The site on the DNA repair protein RadC, from Gammaproteobacteria, poses a problem of mixed chemistry. Leucine and isoleucine side chains lie among arginines, aspartates and exposed backbone groups, so a binder has to cover nonpolar surface while accommodating the charges around it. The starting design is a 63-residue minibinder with three helices. Every structure and every effect on binding described here comes from computation, not experiment.

Target sequence: MPTISDADRSYKLPARPSADQIISLAGDILAGRYSAGAQVSSPDTAMKLLQLRIGDSSREVFHALFLDNRHRIIHEETLFQGTINSAPVFPREVARAALRCNAAACIVSHVHPSGDAEPSQADINITAELKTVLQLIDVRLLDHVVVSRIQAISMASRGLM

Starting binder: MSKRMRKSYELYKKGIVISPEQRKKRLDSLEEKQKASGNKELAELIKEAKEDYDEYMAEFGNQ

Co-folded model of the target and the binder:
Amino acid sequence: MPTISDADRSYKLPARPSADQIISLAGDILAGRYSAGAQVSSPDTAMKLLQLRIGDSSREVFHALFLDNRHRIIHEETLFQGTINSAPVFPREVARAALRCNAAACIVSHVHPSGDAEPSQADINITAELKTVLQLIDVRLLDHVVVSRIQAISMASRGLM
Amino acid sequence: MSKRMRKSYELYKKGIVISPEQRKKRLDSLEEKQKASGNKELAELIKEAKEDYDEYMAEFGNQ
Repeated sequence: MPTISDADRSYKLPARPSADQIISLAGDILAGRYSAGAQVSSPDTAMKLLQLRIGDSSREVFHALFLDNRHRIIHEETLFQGTINSAPVFPREVARAALRCNAAACIVSHVHPSGDAEPSQADINITAELKTVLQLIDVRLLDHVVVSRIQAISMASRGLM
Repeated sequence: MSKRMRKSYELYKKGIVISPEQRKKRLDSLEEKQKASGNKELAELIKEAKEDYDEYMAEFGNQ
């Protein structure tokens, strides 16, 4: 099985990889870079990784990146999945995940399978609720990135949180 | 050893996350803050997260 090197890390790749396998590997490489000491320092950095992780999902998916005080990724997790129409988001479960990995900050994301990544009023409302709950446990909600197959939109960059 | 605990230990060895002891102190402080503020549901979540520390100590704590 061939390997691909990125700095001191090595990744296995099938000899004839599918497009999905290549996309998955790209996400693993980016996640590895940000776990090893690179900071998630801007919305663009998070959007690239999140697009690779969930952007092509046919279902509603809510995914979180959990970060340390230096904004390095210490854990990531898909917290909710639903049908093509909706997935409920429970702030208690996001807080539980943040506490279990000892996060200092997080970036949350979800996919619009329809292809339109424009944040909805429901997205704005849940983001405000998450920010409030996470602040109570000293976890900063840095961004909510809405993704689709073709675009990603940072709610923080839009002034929506 | 669970995969979550192995990953956490490896990140601590790399200096990326704080020690299990420092994590416990942080969680103790957060729990007291939530109890003092009347946030019983959050205090319970923090108590649950402290169980990860107890599980770690059961597997690694005397090594």

The first mutant is L30K/E48R. Binder L30, on helix 2, rests against target I137, and E48, on helix 3, forms a salt bridge with target R96. Following L30K/E48R, predicted binding is sharply reduced, and the starting design remains the running best. The mutant cannot be placed reliably on the target. A charge beside isoleucine and an arginine facing another arginine are both plausible causes.

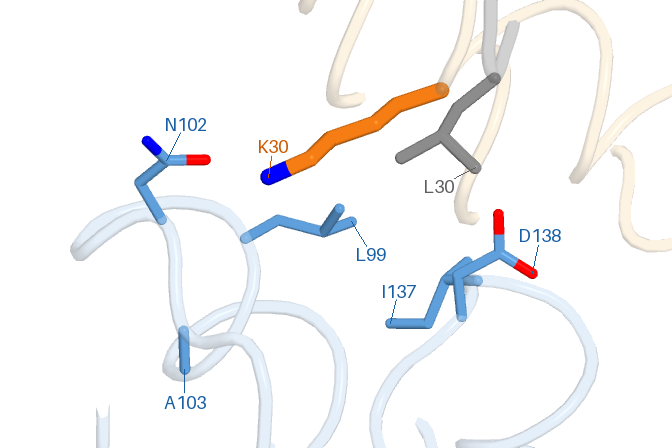
L30K, overlaid on the earlier pose near target L99 and I137, with the old side chain gray, the new one orange and target residues blue. Dashes in these pictures mark polar contacts in a single prediction; the text follows the consensus of the predictions, so the two can differ.

In G15W/R23Q, the binder loses a loop glycine that grazes target R72 and a helix 2 arginine that contacts target N102 and hydrogen-bonds to the backbone of L99 and R100. For modelled binding, the pair is harmful. Both new residues meet target N102, Q23 with a hydrogen bond, but the backbone bonds disappear and the binder shifts. Glutamine may lack the reach, or tryptophan may displace the loop.

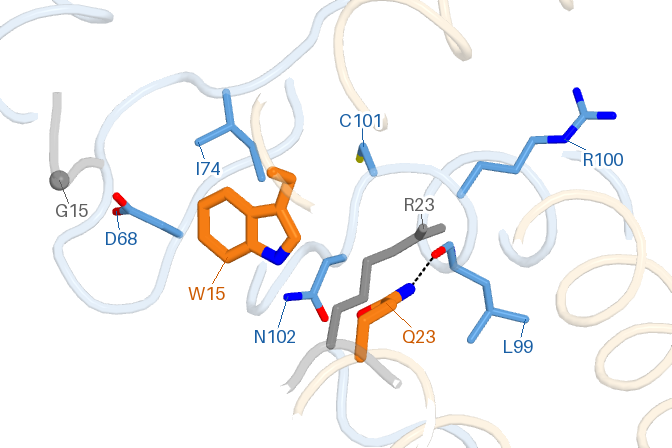
G15W and R23Q with target I74, L99, R100 and N102.

K33R alters a helix 2 lysine that only brushes target D138. The computed verdict on this entry is an improved binder, and it becomes the running best. R33 forms a salt bridge with target D138 and a hydrogen bond to the L136 backbone. Its broad guanidinium group probably serves both partners at once, outweighing the loss of the contact between binder I18 and target N102 and of the bond from binder R23 to target L99.

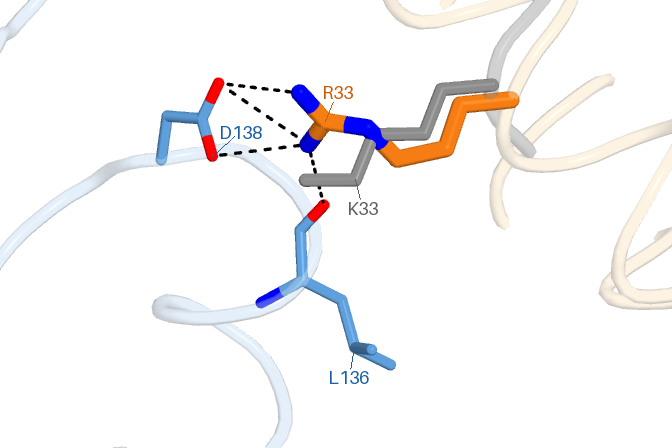
K33R beside target L136 and D138.

R33A/L42A trims that arginine along with a helix 3 leucine lying against target L136. This mutant is expected to bind far more weakly than the running best. No dependable pose emerges. Removing polar and nonpolar contacts together likely leaves the end of this target helix with little to hold it.

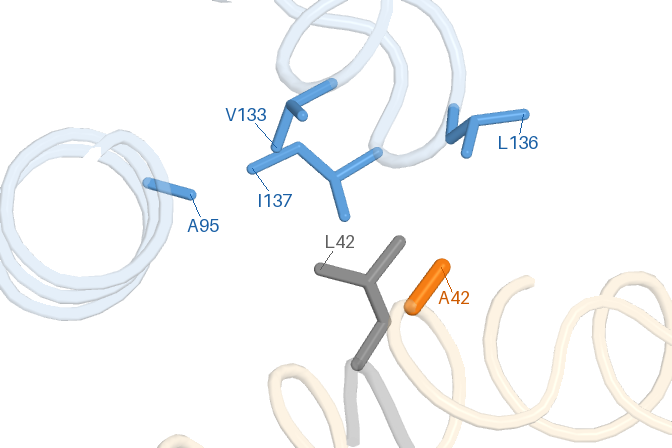
L42A with target A95, V133, L136 and I137.

R23K/R26P replaces two helix 2 arginines. Both contact target N102, while R23 bonds to the target backbone at R100 and R26 at A103 and I137. Following these mutations, predicted binding is greatly reduced, and the complex has no trustworthy geometry. Proline cannot donate hydrogen bonds and may distort the helix, although lysine could share the blame.

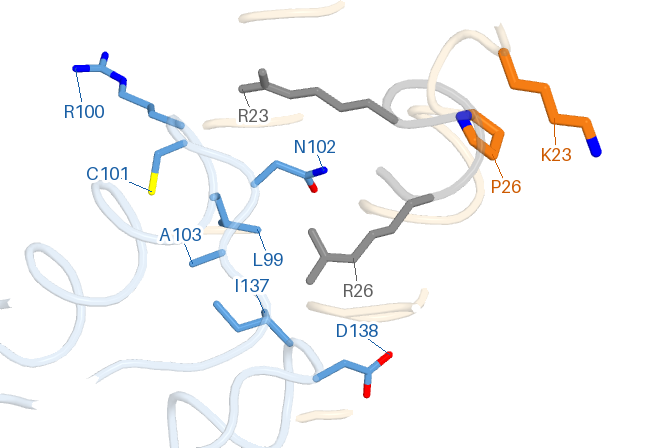
R23K and R26P, overlaid on the earlier pose near target R100, N102, A103 and I137.

S8N/I16H changes a helix 1 serine with no lasting target contact and a loop isoleucine that meets target R72 through its side chain and a backbone hydrogen bond. For predicted binding, the pair is beneficial, and both are carried forward. N8 lightly touches target C101, H16 stays against R72 without the backbone bond, and binder R23 regains its bond to target L99. These modest changes do not clearly explain the gain.

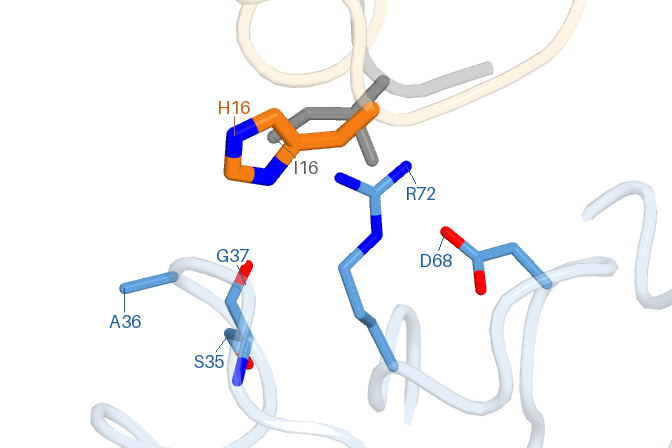
I16H with target S35, D68 and R72.

H16Y/R23L replaces that histidine, next to target R72, and the arginine that reaches target L99 and N102. The modelled verdict here is an impaired binder. Neither new side chain keeps a steady contact, and the binder moves, bringing its D52 against target R100. Leucine's inability to make side-chain hydrogen bonds may matter, as may the bulk of tyrosine.

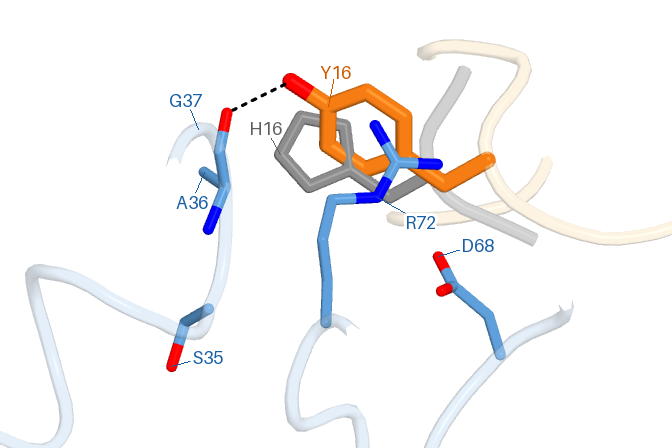
H16Y near target S35, D68 and R72.

H16L/R23S revisits the same binder positions, with the same target partners R72, L99 and N102. The mutant is expected to bind more weakly than the running best. L16 loses touch with the target, while S23 hydrogen-bonds to N102 but not to the L99 backbone. A bond to N102 apparently cannot make up for the combined losses.

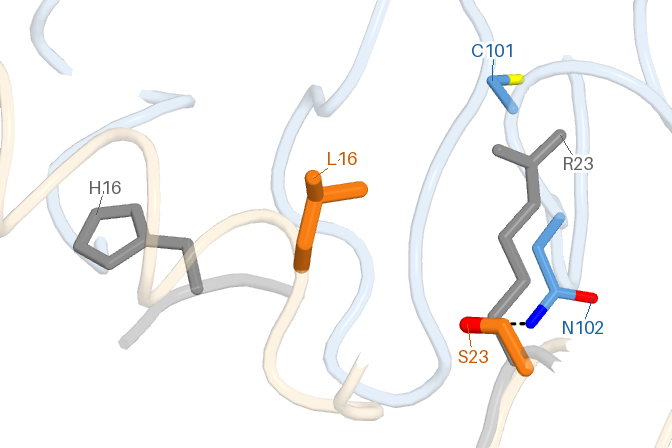
H16L/R23S with target C101 and N102, the old binder overlaid on the new pose.

H16N alters only the binder residue lying against target R72. Following H16N, computed binding is essentially unaltered, so histidine stays. Asparagine keeps the R72 contact, which suggests that a smaller polar side chain suffices and the ring is dispensable.

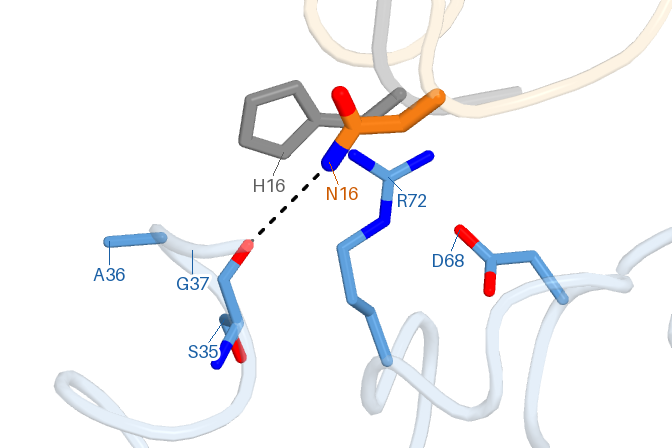
H16N beside target S35, D68 and R72.

R23P/L45V exchanges the arginine at target L99 and N102, along with a helix 3 leucine lying across target R92 and R96. For predicted binding, the combination is harmful. P23 still touches N102 but loses the bond to L99. V45 adds target A95, and other contacts appear, including a salt bridge from binder D52 to target R96. The lost bond, or the poor fit of proline and valine in helices, may outweigh these additions.

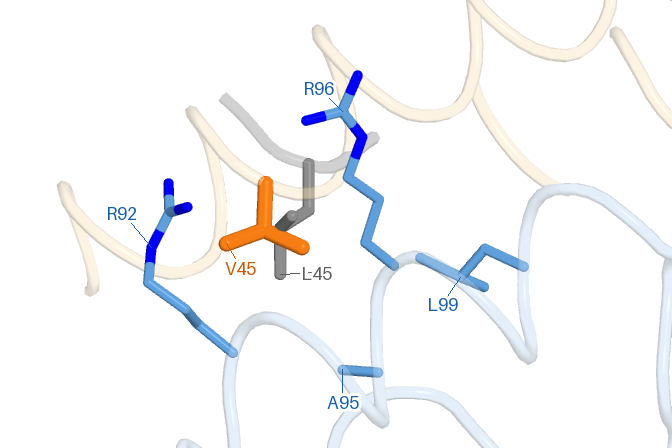
L45V with target R92, A95, R96 and L99.

L30K/R33E changes the leucine against target I137 and the arginine paired with target D138. This entry's predicted verdict is a severely impaired binder. No credible pose is found. Glutamate would probably repel D138, and lysine again brings charge to a nonpolar patch, though neither effect is isolated.

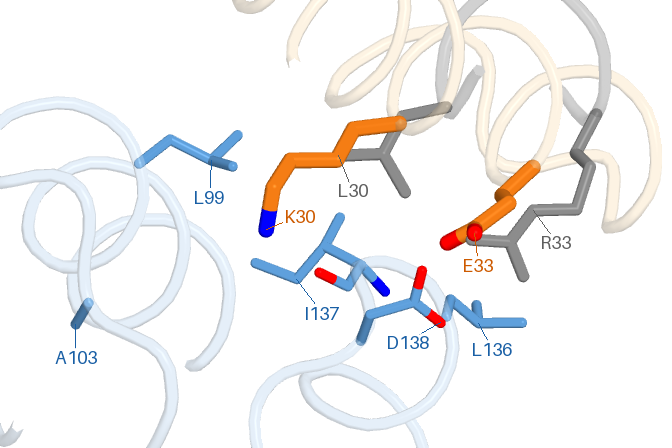
L30K and R33E, overlaid on the earlier pose near target L136, I137 and D138.

A49G removes a helix 3 methyl group that sits against target L99. The mutant is predicted to show weaker binding than the running best. G49 has no persistent contact, although binder L45 picks up target A95. Even this small nonpolar contact seems useful, and glycine may also loosen the helix.

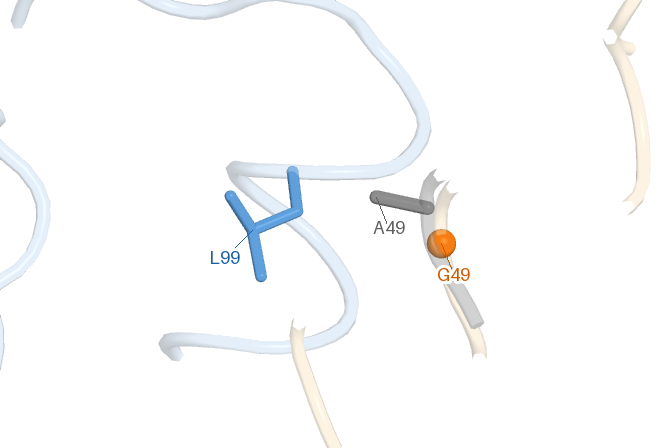
A49G opposite target L99.

M1D/E41M alters the binder's first residue, which has no steady partner, and a helix 3 glutamate that skims target R92. Following M1D/E41M, predicted binding is about the same, and neither mutation is kept. D1 remains unengaged, M41 lies along target R92, and binder L45 reaches target A95. The added contact may be too peripheral to matter.

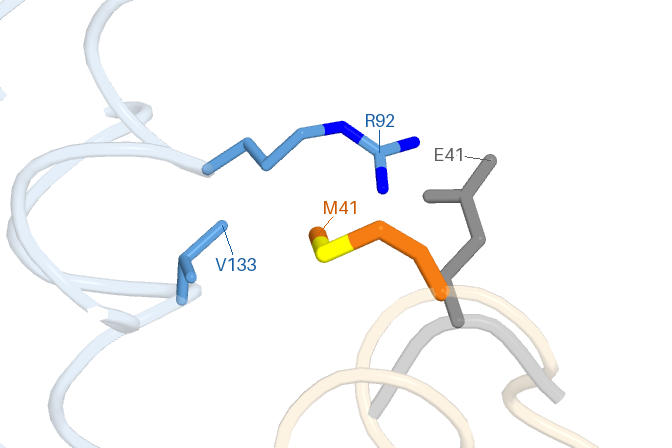
E41M with target R92 and V133.

R4E/L27Y replaces a helix 1 arginine that lies against the like-charged target R100 and a helix 2 leucine in slight contact with target L99. For modelled binding, the pair is inconsequential, and the running best stands. E4 makes no stable contact, while Y27 hydrogen-bonds to the target L99 backbone. Gains and losses may cancel, or the apparent repulsion may have cost little to begin with.

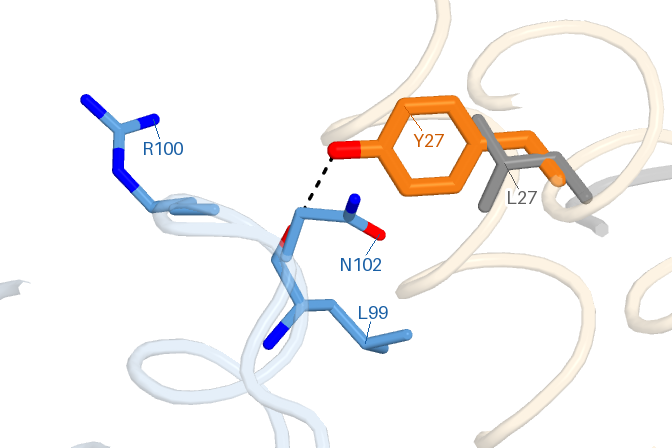
L27Y near target L99, R100 and N102.

H16N/L45W changes the histidine at target R72 and the leucine over target R92 and R96. The computed verdict is an equivalent binder, which is not adopted. N16 retains R72, W45 extends to target A95 and V133, and binder R4 and L27 gain contacts. However, binder R23 loses its bond to target L99, and binder Q34 and L42 lose their hold on target L136. The large ring seems to trade one set of contacts for another.

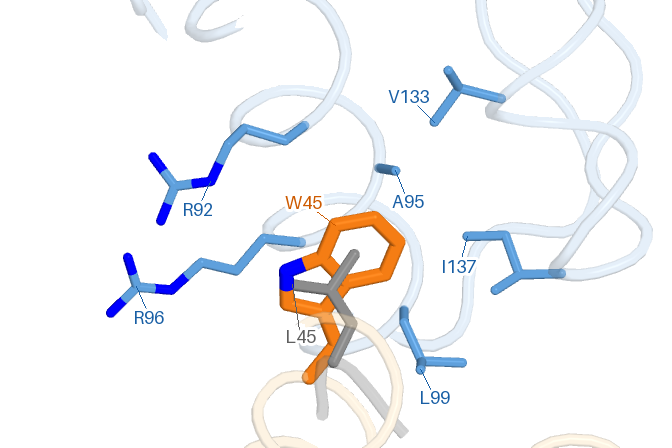
L45W with target R92, A95, R96 and V133.

V17G/L30M alters a loop valine that grazes target I74 and the leucine against target I137. This mutant is expected to bind more strongly than the running best, and replaces it. M30 spans target L99 and I137, G17 brushes target D68, and binder R4 now meets target H75 and C101, hydrogen-bonding to the histidine. Flexible methionine may fill the nonpolar patch better, while glycine may let helix 1 settle closer, so the credit cannot be assigned to either alone.

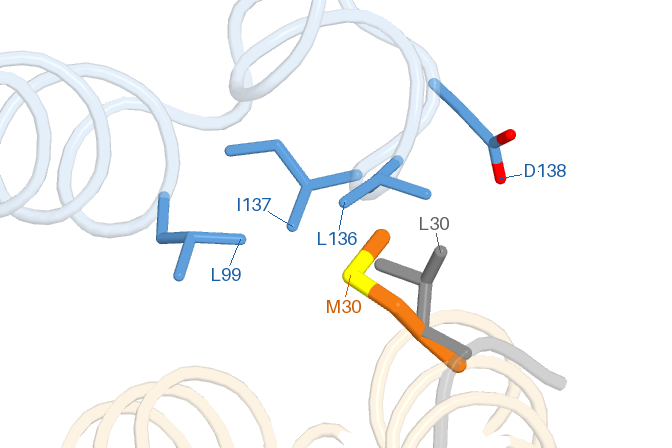
L30M with target L99, L136, I137 and D138.

R33Y/Q34S replaces two helix 2 residues that hydrogen-bond to the target L136 backbone, with R33 also pairing with target D138. Following R33Y/Q34S, predicted binding is much reduced, and the binder's placement becomes uncertain. Tyrosine lacks the charge for the salt bridge, and serine is probably too short to stand in for glutamine.

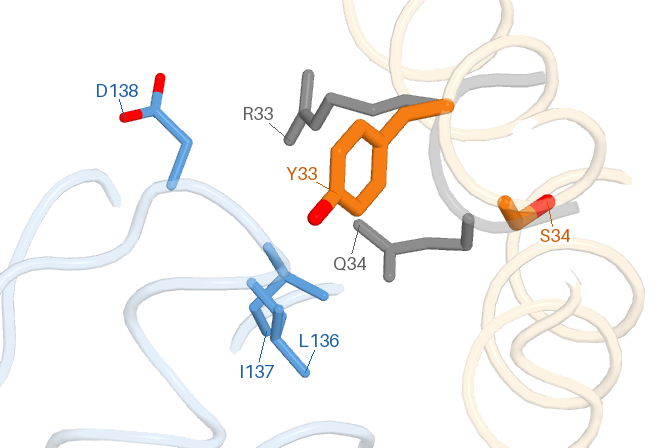
R33Y and Q34S beside target L136, I137 and D138.

The overall best design is S8N/I16H/V17G/L30M/K33R, which has a confidently modelled interface and is predicted to bind far better than the start.

Final binder: MSKRMRKNYELYKKGHGISPEQRKKRLDSMEERQKASGNKELAELIKEAKEDYDEYMAEFGNQ

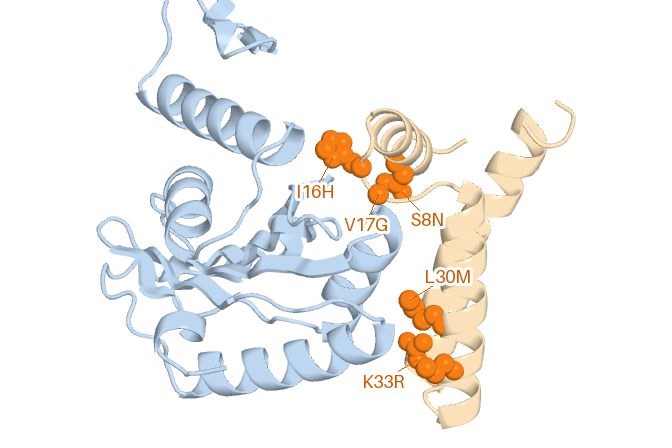
The final complex, with the target pale blue, the binder pale orange and side chains that differ from the start as orange spheres.

The predictions favor a binder that covers target L99, L136 and I137 with nonpolar side chains and reaches the neighboring backbone with long hydrogen-bond donors. Binder M30, L42 and L45 supply the cover, and alanine is preferred to glycine at position 49. The clearest predicted gain from a single mutation is arginine at binder position 33, which engages both target D138 and the L136 backbone. Binder R23, R26 and Q34 also appear worth keeping, although they are only replaced in double mutants. Around this center, binder E48 pairs with target R96, N8 and R4 lie near target R100 and C101, and histidine or asparagine at position 16 suits target R72.

The same predictions argue against lysine at binder position 30, charge reversal at 33 or 48, proline in helix 2 and shortening of the backbone-binding side chains, again on the evidence of paired mutations. Larger side chains at 27, 41 or 45 add contacts without a computed gain in the mutants tried, so extra contact area alone is not expected to strengthen binding.